Changes to an antibody Fv modelled against acetolactate synthase small subunit

The target is the acetolactate synthase small subunit from Chryseobacterium: MTGKKEFTVTVYMQNRTGVLNRVSIIFSRRRVNIESLNVTSSEMPGIKKVVFVLSEAEEAMRKIIRQIEKQIDVLQVYHHINSPVSAIVSNN

The starting Fv, with heavy (H:) and light (L:) chains each numbered sequentially and target residues left unprefixed, is: VH: EVQLLESGGGLVQPGGSLRLSCAASGFTFSDVTLSWVRQAPGKGLEWVSAIDLQIGITYYADSVKGRFTISRDNSKNTLYLQMNSLRAEDTAVYYCARDDSKSSDSLDLWGRGTLVTVSS VL: QSVLTQPPSVSAAPGQKVTISCSGSSSLIGAGYMSWYQQLPGTAPKLLIYDDEDRPSGIPDRFSGSKSGTSATLGITGLQTGDEADYYCGTFDNSLLAFVFGGGTKLTVL

Computed backbone of the complex, before any changes:
């Protein structure tokens, strides 16, 4: 409502103790509530896939994603906006 | 008025203990992270410890782990630093500082500091 | 022996521009968001820049921040004698779960 959009953020990371915690702390420190979190194995041995759903302003989320992308043991980050209403407003 | 006010500094012998307080006002205490930052005379800033007041996670610099304990009393809007096994190198002005969680990685509000002197 | 390295001092005349550098590892500076602090003589530090380049309300636009590679830079234009202070960079190290300051830079306005 106040510029917040729902995001799906997909993180591929090394399957090592503490990596998920370090990534999750980035969201916590910026007071971004994790609406859902799903952890699955990937096809690559030793690599896990973590999918977050969360709400935040687009500018703030971009800063958070940049920070996650640069963490040691984080291989790749993908994201997209889930809200169709937000996409319509952006095109006008 | 938004402010942080430190107290409890003083002279203590090596090996002694001291507890610092930081009184917060003018903002919602449970919505921020508070830090202790120290500055030895004529030296730079050194971050010491922090607590996320919403979720209770604590952080410590390696130089103070096992000797210092950060805590709070939410009913008094007060942050504490319990300092044990004090050493001469702990002599410093100790500041209380707020991390505005929305801008993260920054300390946007500072107290005036309280002096701790560790001397024989 | 800070993991963030700043020059110990810089100087310039009133009205001139000065830059203060802050160097560190790519995992620290590249992965973090940098902040800058001013400490006037005998006072507590004050936040000047956060999130690499943003200014808090009340900080004039002659203070600027930027970051490139493994270096962050504080720029100050239109130097005034009141800008004489110590300047610190800082960031949160997500690997160590600890905040880190640079060693500080003394600015002299001559």
């Amino acid at each position: 409502m106040t510029g917040k959009k729902e995001f799906t953020v997909t993180v591929y990371m090394q399957n090592r103790t503490g990596v998920l915690n370090r990534v999750s702390i980035i969201f916590s420190r910026r007071r971004v509530n994790i609406e859902s979190l799903n952890v699955t194995s990937s096809e690559m041995p030793g690599i896990k896939k973590v999918v977050f759903v969360l709400s935040e302003a687009e500018e703030a989320m971009r800063k958070i994603i940049r920070q996650i992308e640069k963490q040691i043991d984080v291989l790749q980050v993908y994201h997209h906006i889930n809200s169709p209403v937000s996409a319509i407003v952006s095109n006008n | 008025e938004v402010q942080l006010l430190e107290s409890g500094g003083g002279l203590v012998q090596p090996g002694g203990s001291l507890r610092l307080s930081c009184a917060a006002s003018g903002f919602t205490f449970s919505d921020v992270t508070l830090s202790w930052v120290r500055q030895a005379p004529g030296k730079g800033l050194e971050w010491v410890s922090a607590i996320d007041l919403q979720i209770g996670i604590t952080y410590y610099a390696d130089s103070v782990k096992g000797r210092f304990t950060i805590s709070r009393d939410n009913s008094k809007n007060t942050l504490y630093l319990q300092m044990n096994s004090l050493r001469a190198e702990d002599t410093a002005v100790y500041y209380c500082a707020r991390d505005d969680s929305k801008s993260s990685d920054s300390l946007d509000l500072w107290g005036r500091g309280t002096l701790v002197t560790v001397s024989s | 022996q800070s993991v963030l390295t700043q020059p110990p001092s810089v100087s310039a005349a009133p009205g001139q521009k000065v830059t203060i550098s802050c160097s560190g590892s790519s995992s620290l500076i590249g992965a973090g968001y940098m902040s800058w602090y001013q400490q006037l003589p005998g006072t507590a530090p004050k936040l000047l820049i956060y999130d690499d380049e943003d200014r808090p309300s009340g900080i004039p636009d002659r203070f600027s921040g930027s970051k490139s590679g493994t270096s962050a830079t504080l720029g100050i234009t239109g130097l005034q004698t009141g800008d004489e202070a110590d300047y610190y960079c800082g960031t949160f190290d997500n690997s160590l779960l600890a905040f880190v300051f640079g060693g500080g830079t003394k600015l002299t306005v001559l």

All structures and effects described here are computed, and none has been confirmed by experiment.

The first candidate carries H:D31→N in CDR-H1, a change predicted to be neutral. Aspartate and asparagine alike only graze target R31, so the charge that is removed has no close partner, which may be why its loss matters little. H:S101 also stops packing against R31, at no evident cost. The starting sequence remains the working design.

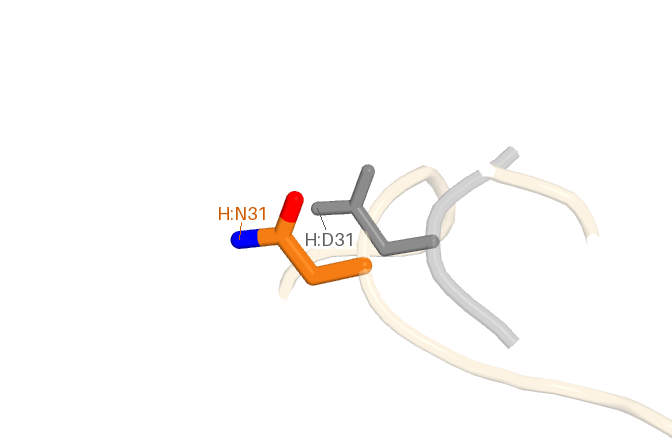
H:D31→N is shown with no target residue near enough to draw; close-ups show the old side chain in gray, the new one in orange and target residues in blue. In every panel, a dashed line is a polar contact in that particular model; the text follows the consensus of the predictions, so the two can differ.

With H:S104→P in CDR-H3 and L:G30→K in CDR-L1, predicted affinity increases greatly. The serine forms a hydrogen bond to R30, whereas the proline packs against R29 and R30, which lie in a target helix, and hydrogen-bonds to R29 through its backbone. Proline restricts a loop's shape, and its ring can rest on the hydrocarbon stem of an arginine. The lysine, like the glycine before it, hardly reaches R66 and K70, although neighboring L:A31 gains a backbone hydrogen bond to Q67. The contacts point toward the proline, but the changes are not tested apart. Both enter the working design.

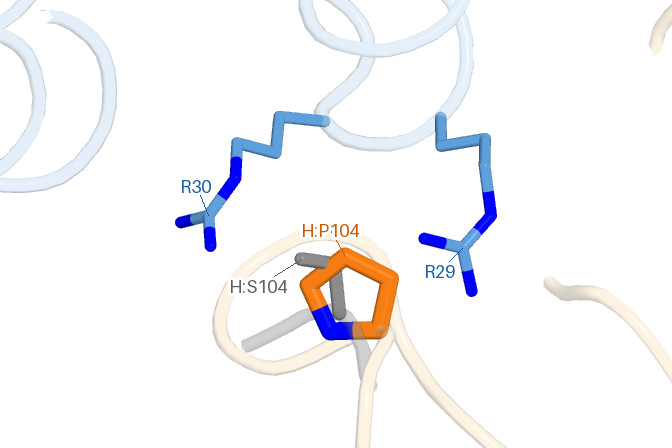
H:S104→P is shown with target R29 and R30.

A candidate with H:S101→K in CDR-H3 is expected to be a much weaker binder. The small serine sits at the edge of R29, R30 and R31. Lysine reaches far enough to pack on R31, and L:A31 loses its bond to Q67. Placing a long, positive side chain beside a run of arginines probably costs more than the added packing returns. The serine stays.

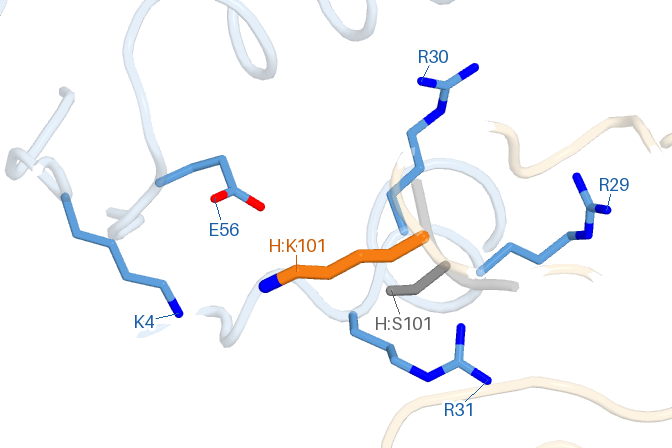
H:S101→K is shown with target K4, R29, R30, R31 and E56.

The combination of H:S101→F, L:Y33→V in CDR-L1 and L:S95→N in CDR-L3 is predicted to be deleterious. The tyrosine packs along K63, R66 and Q67 and hydrogen-bonds to R66 and the backbone of K63; valine keeps only the packing on Q67. The phenylalanine packs on R31, but H:V32 loses its backbone bond to that residue and H:P104 loses its hold on R29. New hydrogen bonds from L:N95 to R22 and from the L:A31 backbone to Q71 apparently do not compensate. The loss cannot be assigned to any one change, and none is kept.

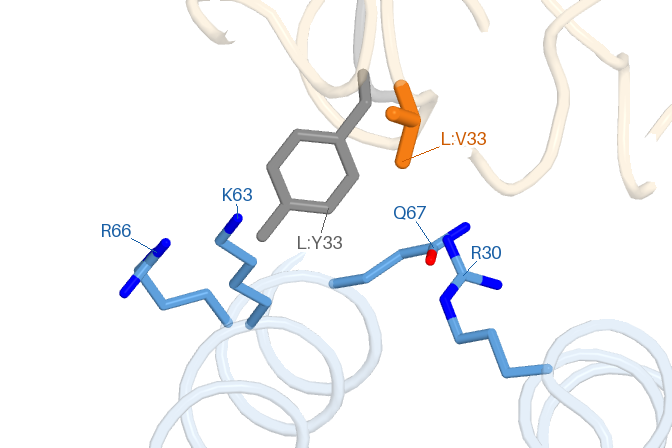
L:Y33→V is shown with target R30, K63, R66 and Q67.

L:Y33→F on its own is predicted to bind far worse. The ring still packs on K63, R66 and Q67 and now touches R30, with which L:D51 gains a salt bridge. What disappears is the hydrogen bonding to R66 and the K63 backbone. Since phenylalanine is tyrosine without the hydroxyl, the comparison suggests that this polar group matters greatly and that aromatic packing alone is insufficient. The working design keeps its tyrosine.

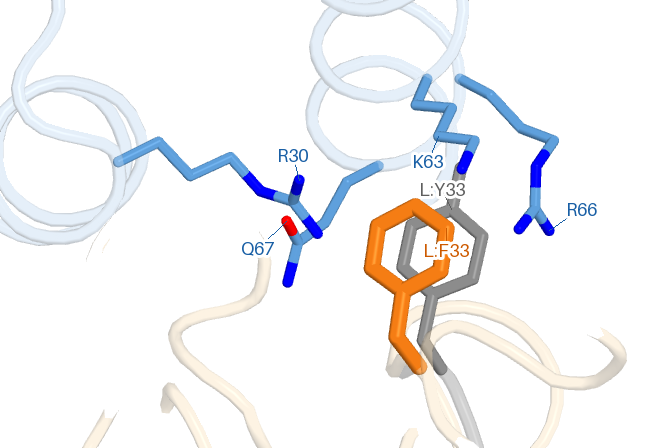
L:Y33→F is shown with target R30, K63, R66 and Q67.

For L:Y33→K, predicted affinity decreases sharply. Lysine reproduces none of the tyrosine's hydrogen bonds, packs only on Q67 and brings a positive charge close to R30. L:A31 gains a backbone bond to Q71, but in the heavy chain H:P104 releases R29 and H:D105 loses its bond to Q67. Charge repulsion may contribute, though the feature shared by valine, phenylalanine and lysine here is the missing tyrosine hydrogen bonding. The change is set aside.

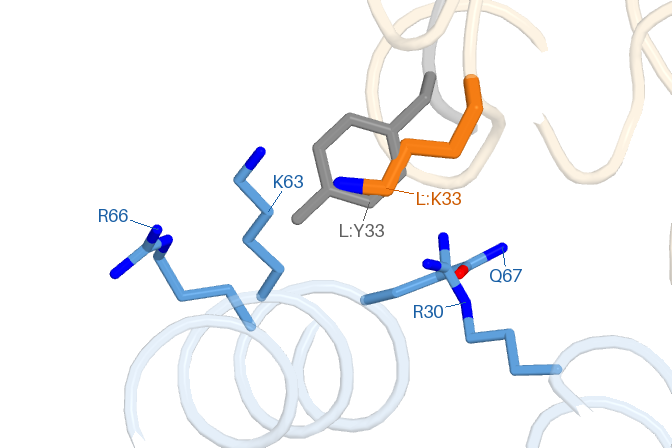
L:Y33→K is shown with target R30, K63, R66 and Q67.

The change L:N94→R in CDR-L3 is predicted to be very harmful. Asparagine hydrogen-bonds to Q71 and the backbone of R22, and packs on I26 and Q71. With arginine, the complex cannot be modelled reliably, so there are no new contacts to interpret. A positive side chain between R22 and R29 would plausibly be repelled, but that is an inference from the surroundings. The working design is unchanged.

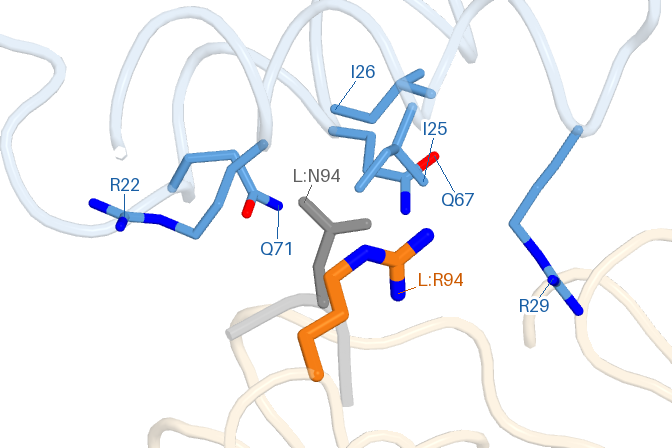
L:N94→R is shown with target R22, I25, I26, R29, Q67 and Q71.

With H:D52→T in CDR-H2, the Fv is expected to be a far weaker binder. The aspartate forms a salt bridge with R31, in a target loop, and the shorter, uncharged threonine cannot do so. No dependable binding arrangement emerges for this candidate. The lost charge pairing is a possible cause, as is an effect of the branched side chain on the CDR's shape. Aspartate is retained.

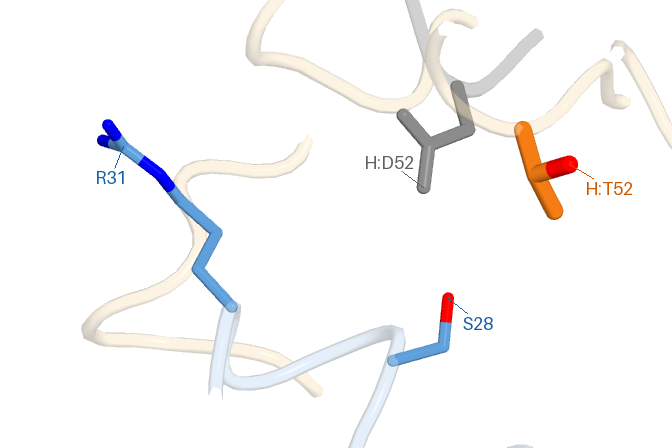
H:D52→T is shown with target S28 and R31.

L:S95→I in CDR-L3 is predicted to be beneficial. Serine just brushes R22, and isoleucine makes similarly light contact with R22 and I72. Elsewhere, L:A31 gains a backbone bond to Q71 and L:D51 packs on K63, while L:S27 leaves I72 and L:N94 leaves I26. A nonpolar side chain may suit the space by I72 and the stem of R22, but these faint contacts do not clearly explain the gain. Isoleucine joins the working design.

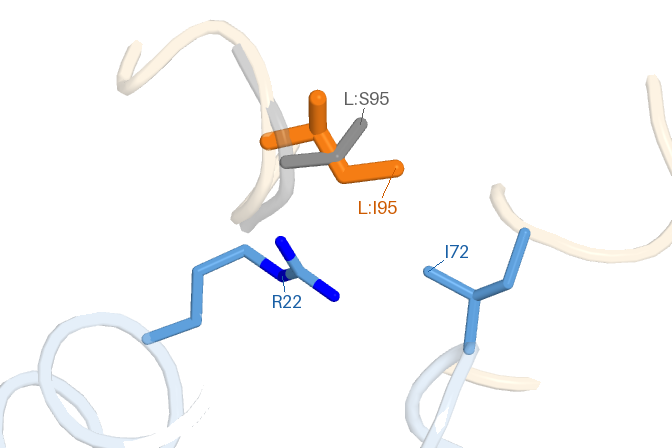
L:S95→I is shown with target R22 and I72.

A candidate bearing L:N94→Y is predicted to bind about as well as the working design. The asparagine's hydrogen bonds to Q71 and the R22 backbone are lost, as is the bond from L:A31 to Q71. In exchange, the tyrosine packs on I25, I26 and R29 and hydrogen-bonds to R29. The trade appears even, and it suggests that the earlier difficulty with arginine was not simply one of size. The change is not adopted.

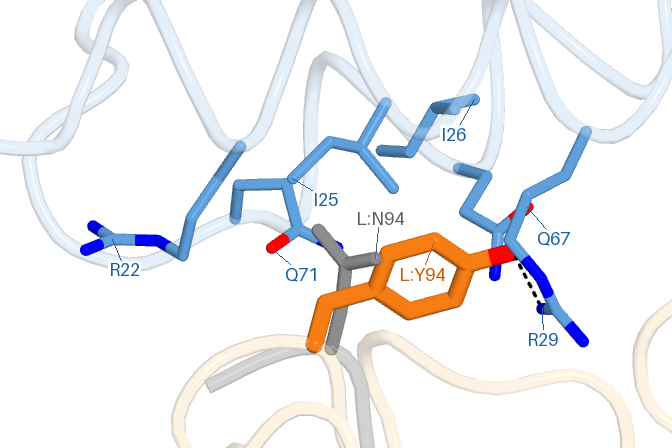
L:N94→Y is shown with target R22, I25, I26, R29, Q67 and Q71.

When L:K30→G and L:G32→N in CDR-L1 are combined with L:N94→Y, predicted affinity increases. Position L:30 stays at the fringe of K70 as it returns to glycine, and the tyrosine makes the same contacts as before. Where L:G32 scarcely meets Q67, asparagine hydrogen-bonds to Q67 and Q71, an amide being a natural partner for glutamine. L:A31 gives up its backbone bonds to those residues, and L:D51 no longer packs on K63. Because the tyrosine alone is predicted to be neutral, the gain probably involves the CDR-L1 changes, possibly in cooperation with it. All three pass into the working design.

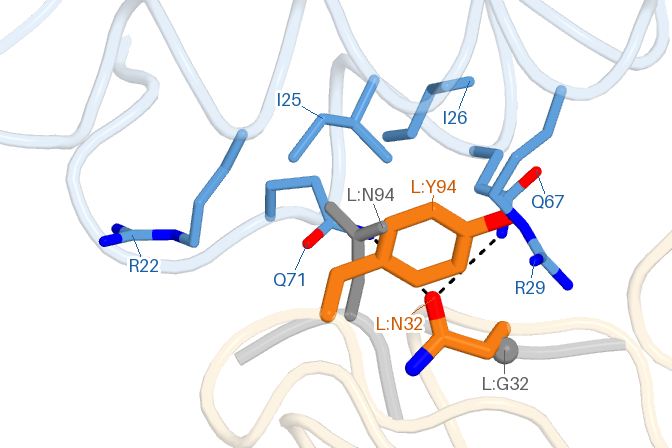
L:N94→Y and L:G32→N are shown with target R22, I25, I26, R29, Q67 and Q71.

Together, H:Q54→R in CDR-H2, H:D100→N in CDR-H3 and L:L96→H in CDR-L3 are predicted to be harmless but bring no gain. Neither H:100 nor L:96 has a lasting target contact before or after. The arginine packs on R31 as the glutamine did and adds a hydrogen bond to the S28 backbone, at the price of holding like charges close. H:D52 loses its salt bridge to R31, and H:D99 switches from R29 to R31. At R30, the backbone bond from H:K102 gives way to L:Y33 packing and an L:D51 salt bridge. These exchanges seem to cancel, and the working design stands.

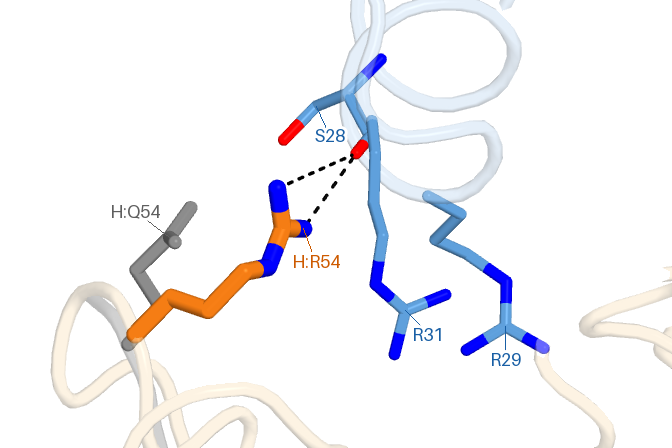
H:Q54→R is shown with target S28, R29 and R31.

The pair H:Q54→R and H:D100→N leaves predicted affinity essentially unchanged. The arginine again bonds to the S28 backbone and lies near the charge of R31, now without packing on it, and H:100 remains out of contact. The H:D52 salt bridge, the H:K102 bond to R30 and the packing of L:Y33 on R66 are lost. The salt bridge is therefore dispensable in this setting, perhaps because the S28 bond offsets it. Neither change is carried forward.

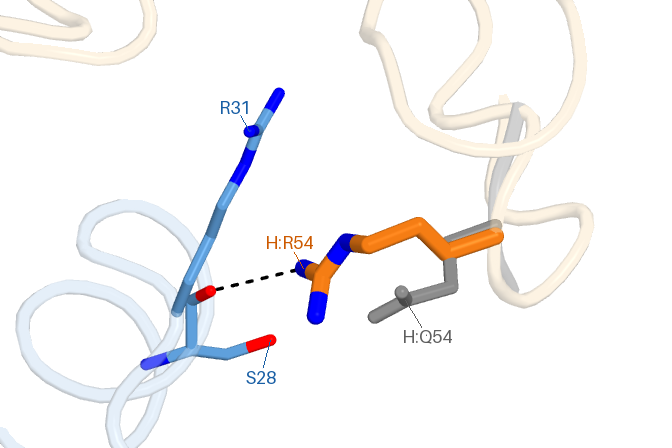
H:Q54→R is shown with target S28 and R31.

A candidate combining H:D52→N, L:N32→Y and L:Y94→Q is predicted to bind much worse. These changes replace the side chains that pair with R31, bond to Q67 and Q71, and cover I25, I26 and R29. The resulting model is too uncertain to show what the replacements do, and their shares of the loss cannot be separated. All are discarded.

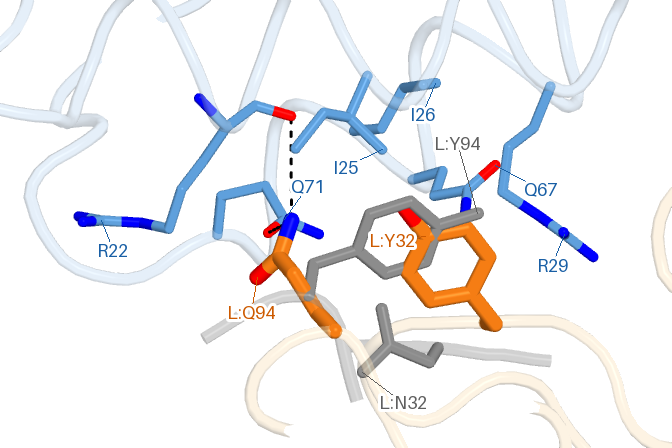
L:Y94→Q and L:N32→Y are shown with target R22, I25, I26, R29, Q67 and Q71.

H:D52→N with L:F92→W in CDR-L3 is predicted to be harmful. The asparagine exchanges the R31 salt bridge for a hydrogen bond to the S28 backbone, while tryptophan packs on R29 as phenylalanine did. R31 finds other partners, a salt bridge and packing from H:D31 and a hydrogen bond from H:S101, yet these evidently fall short. Every candidate that replaces H:D52 fares worse in the predictions, although the larger ring may also contribute here. Neither change is kept.

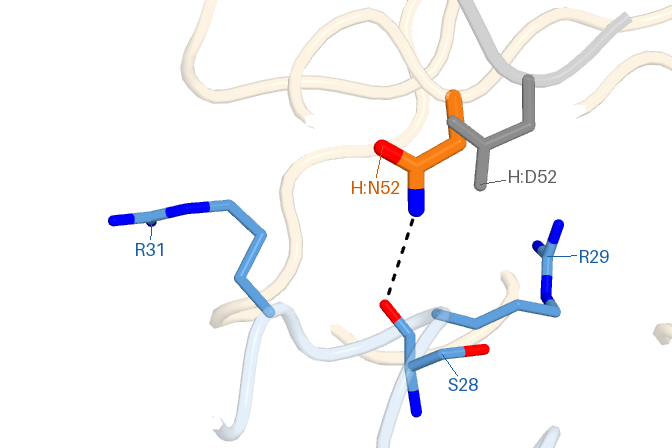
H:D52→N is shown with target S28, R29 and R31.

The best design overall carries H:S104→P, L:G32→N, L:N94→Y and L:S95→I. Its interface is modelled with confidence, and it is expected to be a much stronger binder than the starting Fv.

Its sequence is: VH: EVQLLESGGGLVQPGGSLRLSCAASGFTFSDVTLSWVRQAPGKGLEWVSAIDLQIGITYYADSVKGRFTISRDNSKNTLYLQMNSLRAEDTAVYYCARDDSKSPDSLDLWGRGTLVTVSS VL: QSVLTQPPSVSAAPGQKVTISCSGSSSLIGANYMSWYQQLPGTAPKLLIYDDEDRPSGIPDRFSGSKSGTSATLGITGLQTGDEADYYCGTFDYILLAFVFGGGTKLTVL

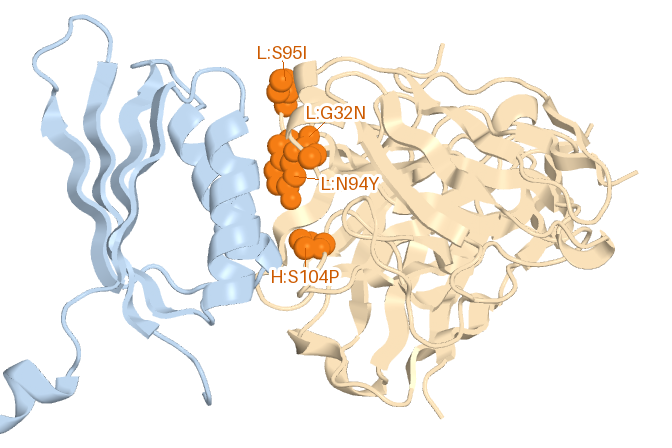
The final complex is shown with the target in pale blue, the binder in pale orange and side chains that differ from the start as orange spheres.

Against this strongly basic surface, the predictions favor acidic side chains facing the charges and rings lying along the arginine and lysine stems. H:D52 pairs with R31, H:D99 and H:D105 with R29, and L:D51 and L:D54 with K63, though of these only H:D52 is tested by substitution. Tyrosine is strongly preferred at L:33, where it combines packing with hydrogen bonds to R66 and the K63 backbone. Isoleucine is favored over serine at L:95, beside R22, and L:94 accepts asparagine or a tyrosine that covers I25, I26 and R29. Proline at H:104, against R29 and R30, and asparagine at L:32, bonded to Q67 and Q71, are favored as parts of combined changes.

The predictions argue against removing the L:Y33 hydroxyl, replacing H:D52, exchanging the small serine at H:101 for lysine, or placing a positive side chain at L:33 or L:94. Positive charge appears tolerable at H:54, where arginine finds a backbone partner, and at the peripheral L:30, but the modelled interface favors keeping it out of positions that face directly into the target's arginines.